Mutating a minibinder against a bacterial histidine phosphatase family protein

The target is a bacterial histidine phosphatase family protein, or possibly one domain of it: MKMNFIPSFLTYMLLNFSTVLFAANSVETPNLENSINDTQLISGLRHGGYILYFRHGKTNHNTFDSDRINLKNCATQRLLSEEGRKEMSWIGDVIRQLDIKIGAVISSPYCRSIDTATLAFGSTEIHPDLKHTIIADEATMNLQAKALQKMLSKIPTTEGANDVLSAHTANLQEAVGIWPKPEGVAIVFKPEGNSFKYIATIRPTDWQRLLKVAGQ

Our starting design is a 68-residue minibinder: MAHEVVKRFDKFGGDLEKFRAYLAQVEARLKAAQRRARRARRPSRRTQRAVKHYARMLWAGRELLHLD

Predicted structure:
Amino acid sequence: MKMNFIPSFLTYMLLNFSTVLFAANSVETPNLENSINDTQLISGLRHGGYILYFRHGKTNHNTFDSDRINLKNCATQRLLSEEGRKEMSWIGDVIRQLDIKIGAVISSPYCRSIDTATLAFGSTEIHPDLKHTIIADEATMNLQAKALQKMLSKIPTTEGANDVLSAHTANLQEAVGIWPKPEGVAIVFKPEGNSFKYIATIRPTDWQRLLKVAGQ
Amino acid sequence: MAHEVVKRFDKFGGDLEKFRAYLAQVEARLKAAQRRARRARRPSRRTQRAVKHYARMLWAGRELLHLD
Repeated sequence: MKMNFIPSFLTYMLLNFSTVLFAANSVETPNLENSINDTQLISGLRHGGYILYFRHGKTNHNTFDSDRINLKNCATQRLLSEEGRKEMSWIGDVIRQLDIKIGAVISSPYCRSIDTATLAFGSTEIHPDLKHTIIADEATMNLQAKALQKMLSKIPTTEGANDVLSAHTANLQEAVGIWPKPEGVAIVFKPEGNSFKYIATIRPTDWQRLLKVAGQ
Repeated sequence: MAHEVVKRFDKFGGDLEKFRAYLAQVEARLKAAQRRARRARRPSRRTQRAVKHYARMLWAGRELLHLD
């Protein structure tokens, strides 16, 4: 058996703060502050070249997925609430009002992710690697994480546009160590070389603030 | 890992109280693994895997309960 049986004979030597940071980064969302201010964020999104990863909009929390295999049947899935549908449509309207151009839109095959993308942006393509990993084994989960890292590294091909991914929580956690919250949040990344950088978190309620900043 | 949590959720047949009690046990094991990791100068791969294992289980359970 290839278990590492070597106990840490230096276990007592780690400082609590260093250990907490290391353990937190392996299992919890890193401490994330926006890397740019609101004015820079609006200007950057208007210029394009970013990836916006959306966690699907607000859902009916008293419902649960009953069939996680046949994802074409929306009737067996937890769906966006009426509030979530209105919120995602409104976020799409704000993005258009801000003159933020959207190029490619790609969703998980789950109906709530597709609806998030279509309500905000009109249409979407579906990519199976964005599927929720809740029933995935570890090998599949790791392959999907690598696929997502590659998607986040791809420069949008439409001039002046940003690309959208619409998916779930565990997908992003496994790929980059960020647990996106709440439902409807956008995590903004910038592709760079063969990698990417975290730029900002835009919660659904933050869009109103961005409108105000842009109107001034 | 996440499969085990989903199987437990389905087995409880929507009894959310029993499922929450199960998740409390998972959280306790996560906290114990995190304490082991904090005591180590450089956490072993076994310690890191244990933390990841229980964290993934807890996150799956919270997702199923819509707690985030």

All the structures and binding effects here are computed, and experiments would be needed to confirm them.

Step 1. We begin with P43D, L64I and H66N. The binder's P43, in a loop, has no lasting contact, while its L64, in helix 3, rests on target I134. Its H66, in the tail, lies against target H61, F64 and R78 and hydrogen-bonds to the backbone of H61 and T63. Against the parent, our best design so far, the variant is predicted to bind more weakly. It has no reliable pose. Isoleucine branches closer to the backbone than leucine and may fit less well, but we cannot separate the three mutations.

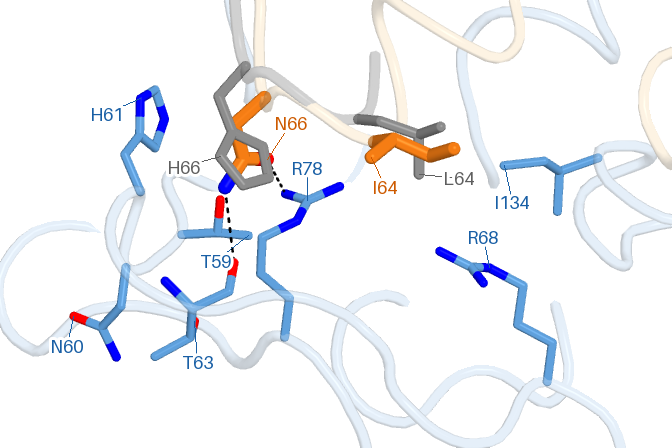
H66N and L64I near target H61, R78 and I134, with old side chains gray, new ones orange and target residues blue. Dashes in these pictures mark polar contacts in a single prediction; the discussion ignores those that don't recur across predictions.

Step 2. Next is R42A alone, at a binder loop position with no persistent target contact. The modelled interface is likely about as good as the parent's. Alanine makes no contact either, although the pose moves and binder E63 loses its hydrogen bond to target H132. This arginine seems dispensable, but with no gain we keep the parent.

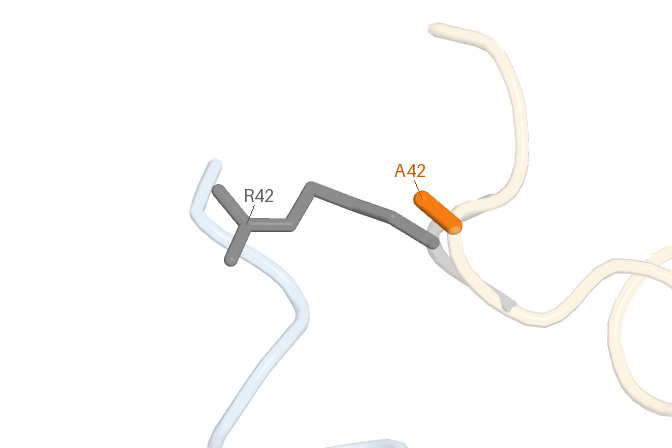
R42A, with the old binder laid onto the new pose and no target residue near enough to draw.

Step 3. Now we combine F9I, S44M and R45S. Binder F9, in helix 1, packs against target F64, while S44 and R45, around the start of helix 3, have no regular partners. Introducing these mutations sharply lowers the predicted affinity. No dependable pose emerges. Losing the contact between two aromatic rings is a plausible cause, though the other changes could disturb the start of the helix.

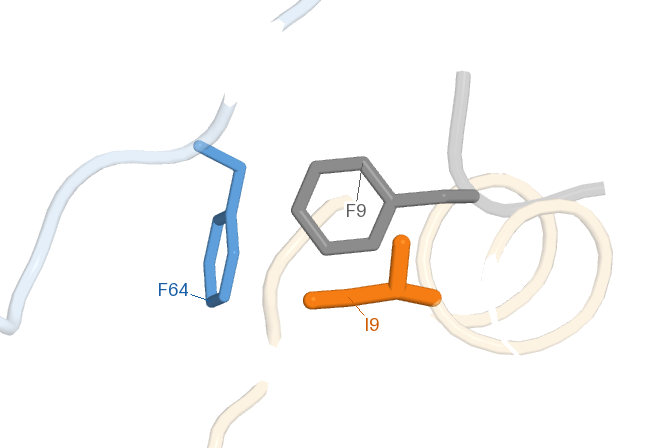
F9I beside target F64.

Step 4. Here we try V6I, F9Y and Q34E. In the binder's first helix, V6 sits on target I134 and F9 on target F64, while Q34 in helix 2 only grazes target V27 and E28. This variant is predicted to be affinity-lowering. Its placement is uncertain, so I can only suggest that the extra methyl and hydroxyl crowd the patch, or that target E28 repels the new glutamate.

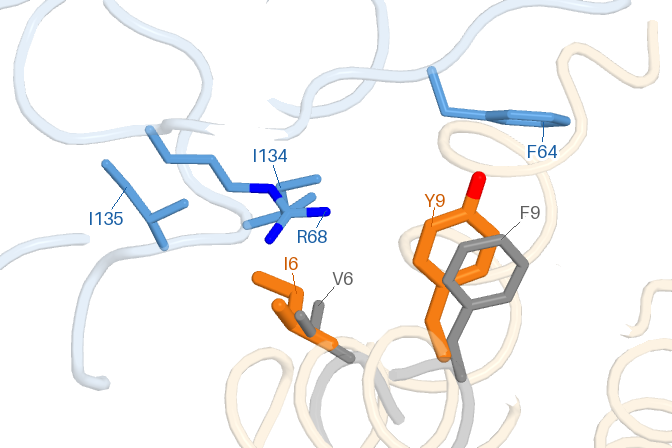
V6I and F9Y with target F64, R68, I134 and I135.

Step 5. V6M comes with R42N, replacing the binder valine on target I134 and the loop arginine that has no steady partner. Their computed effect on binding, judged against the parent, is a reduction. Again there is no trustworthy pose. Since position 42 tolerated alanine, suspicion falls on the long, flexible methionine, although asparagine is untested alone.

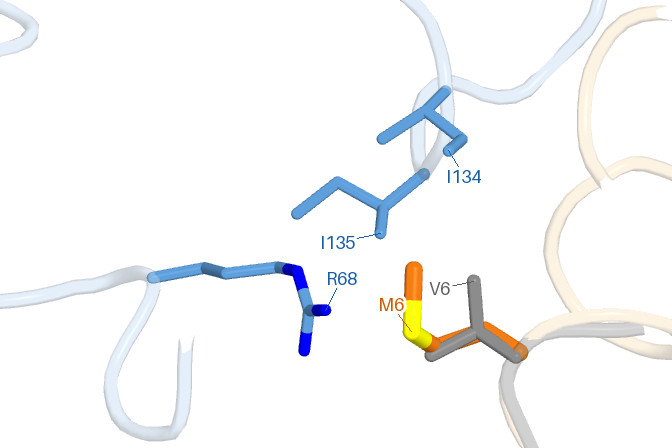
V6M near target R68, I134 and I135.

Step 6. We turn to H3N and L16P. Binder H3, in helix 1, lies against target I135 and A136 and hydrogen-bonds to their backbone, while L16 in helix 2 has no lasting contact. So, this variant versus the parent: it is predicted to bind more tightly, and becomes the new parent. N3 keeps only the packing on I135, and P16 has no partner. In a shifted pose, binder V6 reaches target R68, and binder E63 settles against target T169 and W179 while losing its salt bridge to R78. The benefit may come from this reseating, but neither mutation can claim it alone.

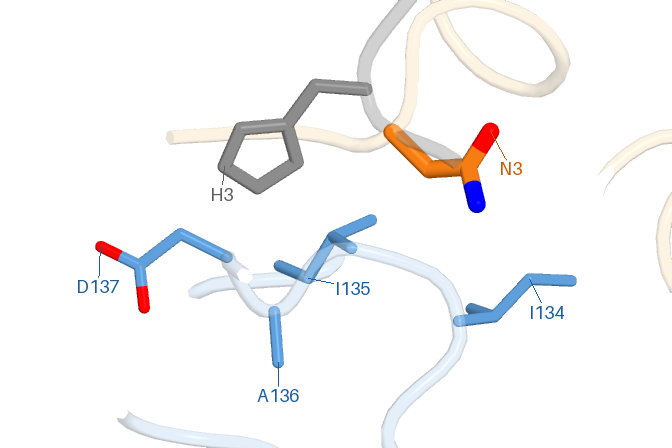
H3N beside target I134, I135, A136 and D137.

Step 7. Next come M1Y, L30A and R56F. The binder's M1 brushes target A136 and D137, and its L30 in helix 2 has no consistent contact. Its R56 in helix 3 forms salt bridges with target E138 and E174. The modelled interface is likely much worse than the parent's. We get no reliable pose. Phenylalanine cannot pair with two carboxylates, which makes R56F the natural suspect among the three.

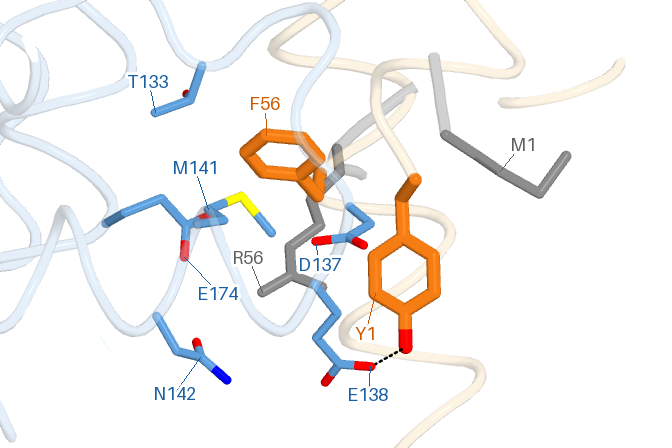
R56F and M1Y with target residues including D137, E138 and E174.

Step 8. Now we try N3Y, F9W and K52W. Binder N3 rests on target I135, F9 rests on target F64, and K52 in helix 3 just reaches target E174. Introducing this set greatly lowers the predicted affinity. The complex cannot be placed with confidence. All three side chains grow, so crowding is plausible, and a positive charge disappears from beside an acidic residue.

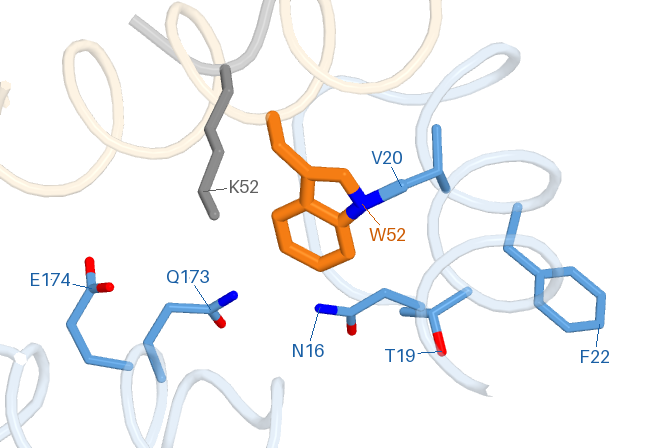
K52W near target V20, F22, Q173 and E174.

Step 9. L30I stands alone, at a position in the binder's second helix with no steady target contact. The variant is predicted to be strongly affinity-lowering. I30 now packs against target V27, while binder W59 loses its own contact with V27. Perhaps the branched isoleucine displaces a more valuable partner. Notice that gaining a contact need not help.

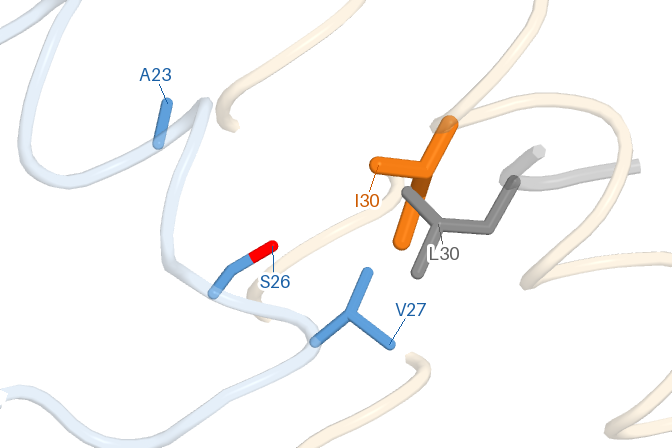
L30I near target A23, S26 and V27.

Step 10. Q48L, R56K and R62N all fall in the binder's third helix. Q48 has no regular partner, R56 pairs with target E138 and E174, and R62 pairs with target E28. The computed effect on binding is a large reduction. No convincing pose is found. Lysine keeps the charge but lacks arginine's broad hydrogen-bonding head, so it may bridge two glutamates poorly. Losing the charge at binder position 62 could also matter.

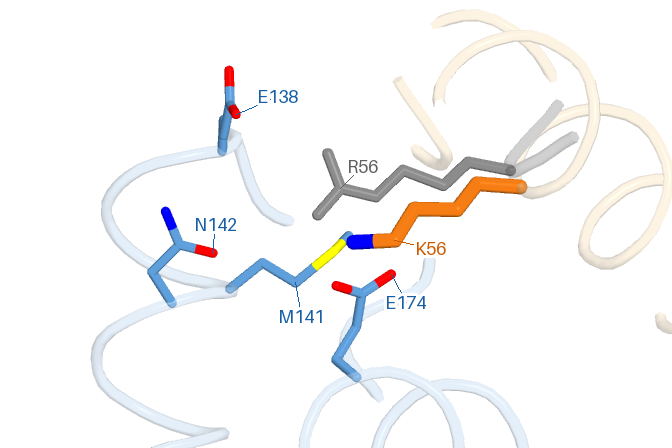
R56K, with the variant laid onto the earlier design's pose, near target E138, M141, N142 and E174.

Step 11. H66G changes only the binder's tail, where the histidine lies against target H61 and R78 and hydrogen-bonds to the H61 backbone. Compared with the parent, the variant is predicted to bind more tightly, so we carry it forward. The pose moves, and the G66 backbone hydrogen-bonds to target R55. Binder P16 gains target F64, binder R62 gains target W179, and binder E63 trades several contacts for a backbone hydrogen bond to target R78. Glycine's small size and flexibility probably let the tail settle in a way that larger residues hinder.

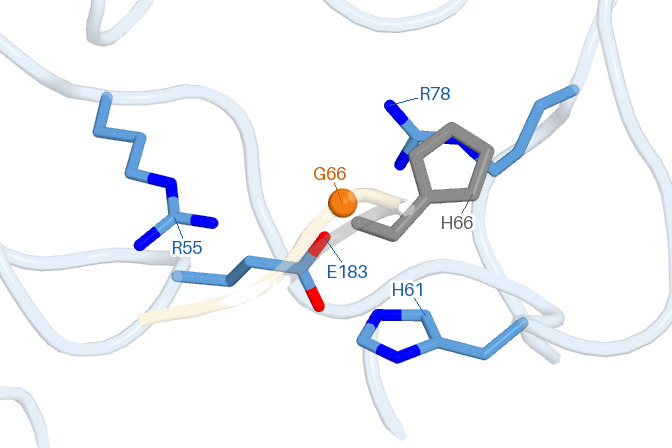
H66G, with the old binder laid onto the new pose, near target R55, H61, R78 and E183.

Step 12. We pair F9S with R62Q. Binder F9 packs against target F64, and binder R62 now lies on target W179. The modelled interface is likely worse than the parent's. Both replacements still touch those partners, but binder P16 leaves target F64 as binder F19 arrives, and binder D68 leaves target P182. Serine offers a ring little surface, and glutamine lacks the charge that favors lying against tryptophan, so either contact may be poorer.

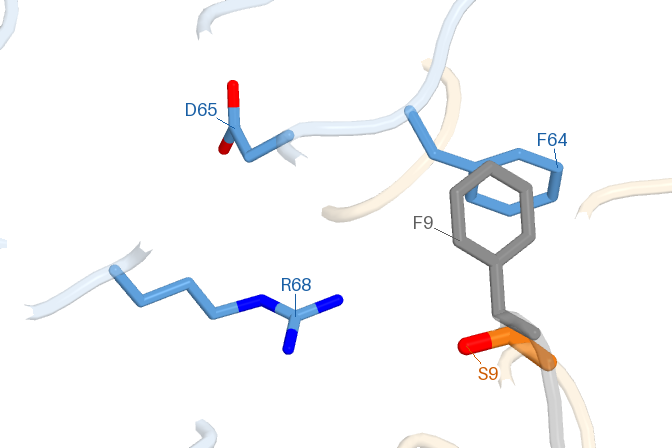
F9S beside target F64, D65 and R68.

Step 13. Next are D10R and L64F. Binder D10, in helix 1, forms a salt bridge with target R68, and binder L64 rests on target I134. Introducing the pair lowers the predicted affinity substantially. R10 finds no partner, and the new phenylalanine lies on target R68 instead of I134. The pose shifts, and despite new salt bridges from binder E63, the binder's V6, F9 and R56 lose target I134, F64 and E138, respectively. Charge repulsion and excess bulk could both contribute.

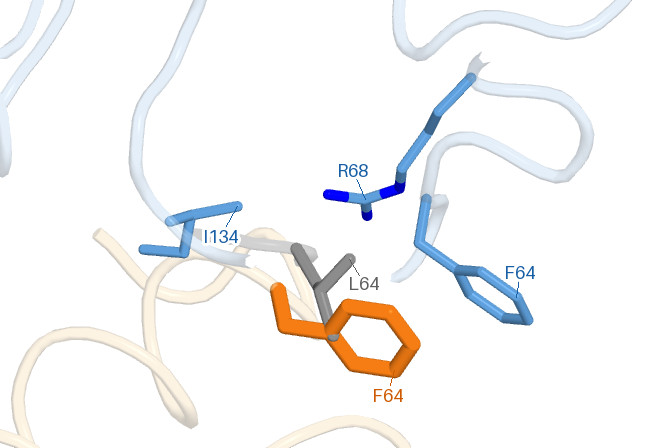
L64F among target F64, R68 and I134.

Step 14. W59L and L64D alter the binder's third helix, where W59 spans target V27, Q173 and W179, and L64 covers target I134. This variant is expected to be strongly affinity-lowering. There is no dependable pose. Leucine probably cannot match tryptophan's reach, and aspartate would put a charge against a nonpolar side chain.

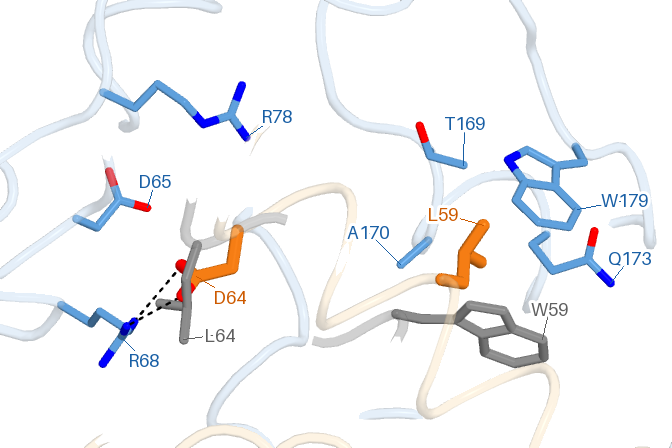
W59L and L64D with target residues including R68, Q173 and W179.

Step 15. Now we take N3D and A55E. Binder N3 lightly touches target I134, I135 and M141, and binder A55 in helix 3 skims target V27. The computed effect on binding is a steep reduction. D3 has no lasting contact, while E55 hydrogen-bonds to target S26. Binder E63 gains salt bridges to target R78 and R112 but loses its hold on A170. The new acids may suit their largely nonpolar surroundings poorly, at a cost the added polar contacts do not repay.

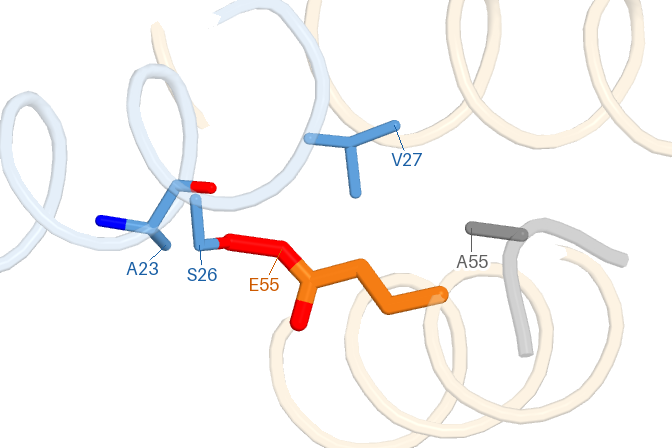
A55E beside target A23, S26 and V27.

Step 16. Here we combine G14L, F19L and K31R. Binder G14, in the first connecting loop, grazes target F64, while F19 and K31 in helix 2 have no steady contacts. Set against the parent, the variant is predicted to bind more tightly, and it takes over. L14 packs against target S66, R31 forms a salt bridge with target E28, and L19 stays off the target. Both new contacts plausibly extend the interface, though we cannot divide the credit.

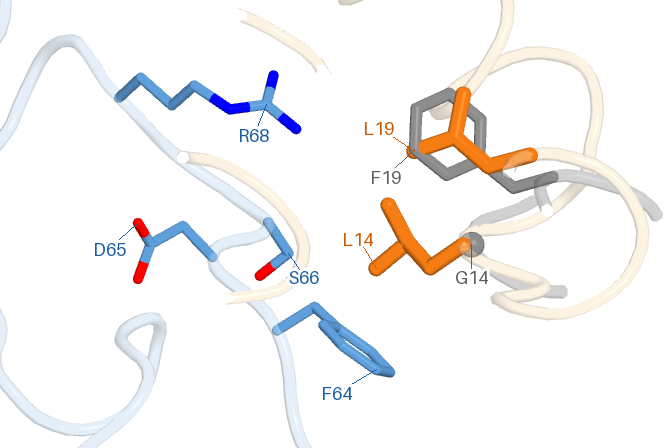
G14L and F19L near target F64, D65, S66 and R68.

Step 17. We try N3P, W59R and E63D. Binder N3 touches target I135, and W59 spans target V27, Q173 and W179. Binder E63, in helix 3, nestles among target H132, I134 and A170, with hydrogen bonds to R78, T169 and A170. The modelled interface is likely far worse than the parent's. P3 loses contact and R59 retains only W179. D63 gains a salt bridge to target R55 but loses A170. The pose moves, and binder V6 and F9 lose target R68, I134 and F64. That lost packing probably outweighs the new polar contacts, whichever mutation causes it.

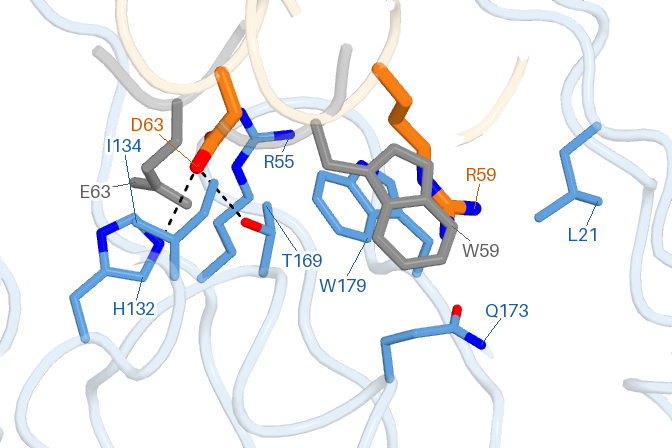
E63D and W59R with target residues including R55, H132, T169 and W179.

The best design overall comes from step 16 and carries H3N, G14L, L16P, F19L, K31R and H66G. It has a confidently modelled interface and is predicted to bind far better than the start.

Its sequence is: MANEVVKRFDKFGLDPEKLRAYLAQVEARLRAAQRRARRARRPSRRTQRAVKHYARMLWAGRELLGLD

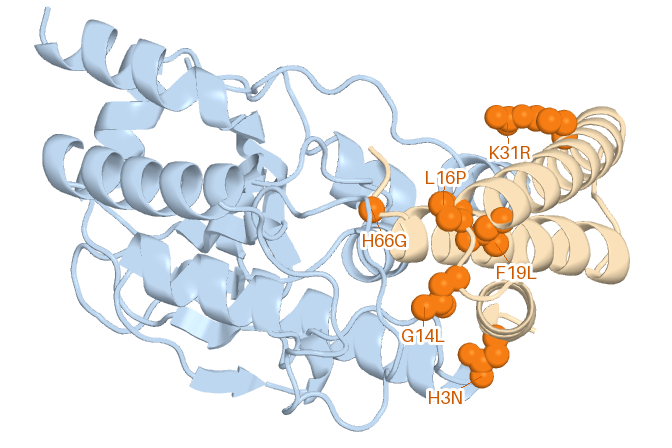
The final complex, with the target pale blue, the binder pale orange and side chains that differ from the start as orange spheres.

So what does this target want? Remembering that most mutations come in groups, the predictions favor a binder whose third helix carries much of the interface. That means arginine at 56 for target E138 and E174, tryptophan at 59 across V27, Q173 and W179, glutamate at 63 for T169 and A170, and leucine at 64 on I134. Binder R62 adds packing on target W179.

Around this core, they favor the binder's compact V6 on target I134 and I135, its F9 and P16 on target F64, and its L14 on target S66. Binder D10 and R31 supply opposite charges for target R68 and E28. In the tail, the one isolated gain points to glycine at 66, whose backbone meets target R55 alongside the salt bridge from binder D68.

The predictions argue against isoleucine at binder position 30 and, less directly, against extra bulk at 6, 9 and 64, acids at 3, 55 and 64, and replacing R56 or W59. Above all, they discourage gaining a new contact at the expense of the packing on target V27, F64, I134 and A170.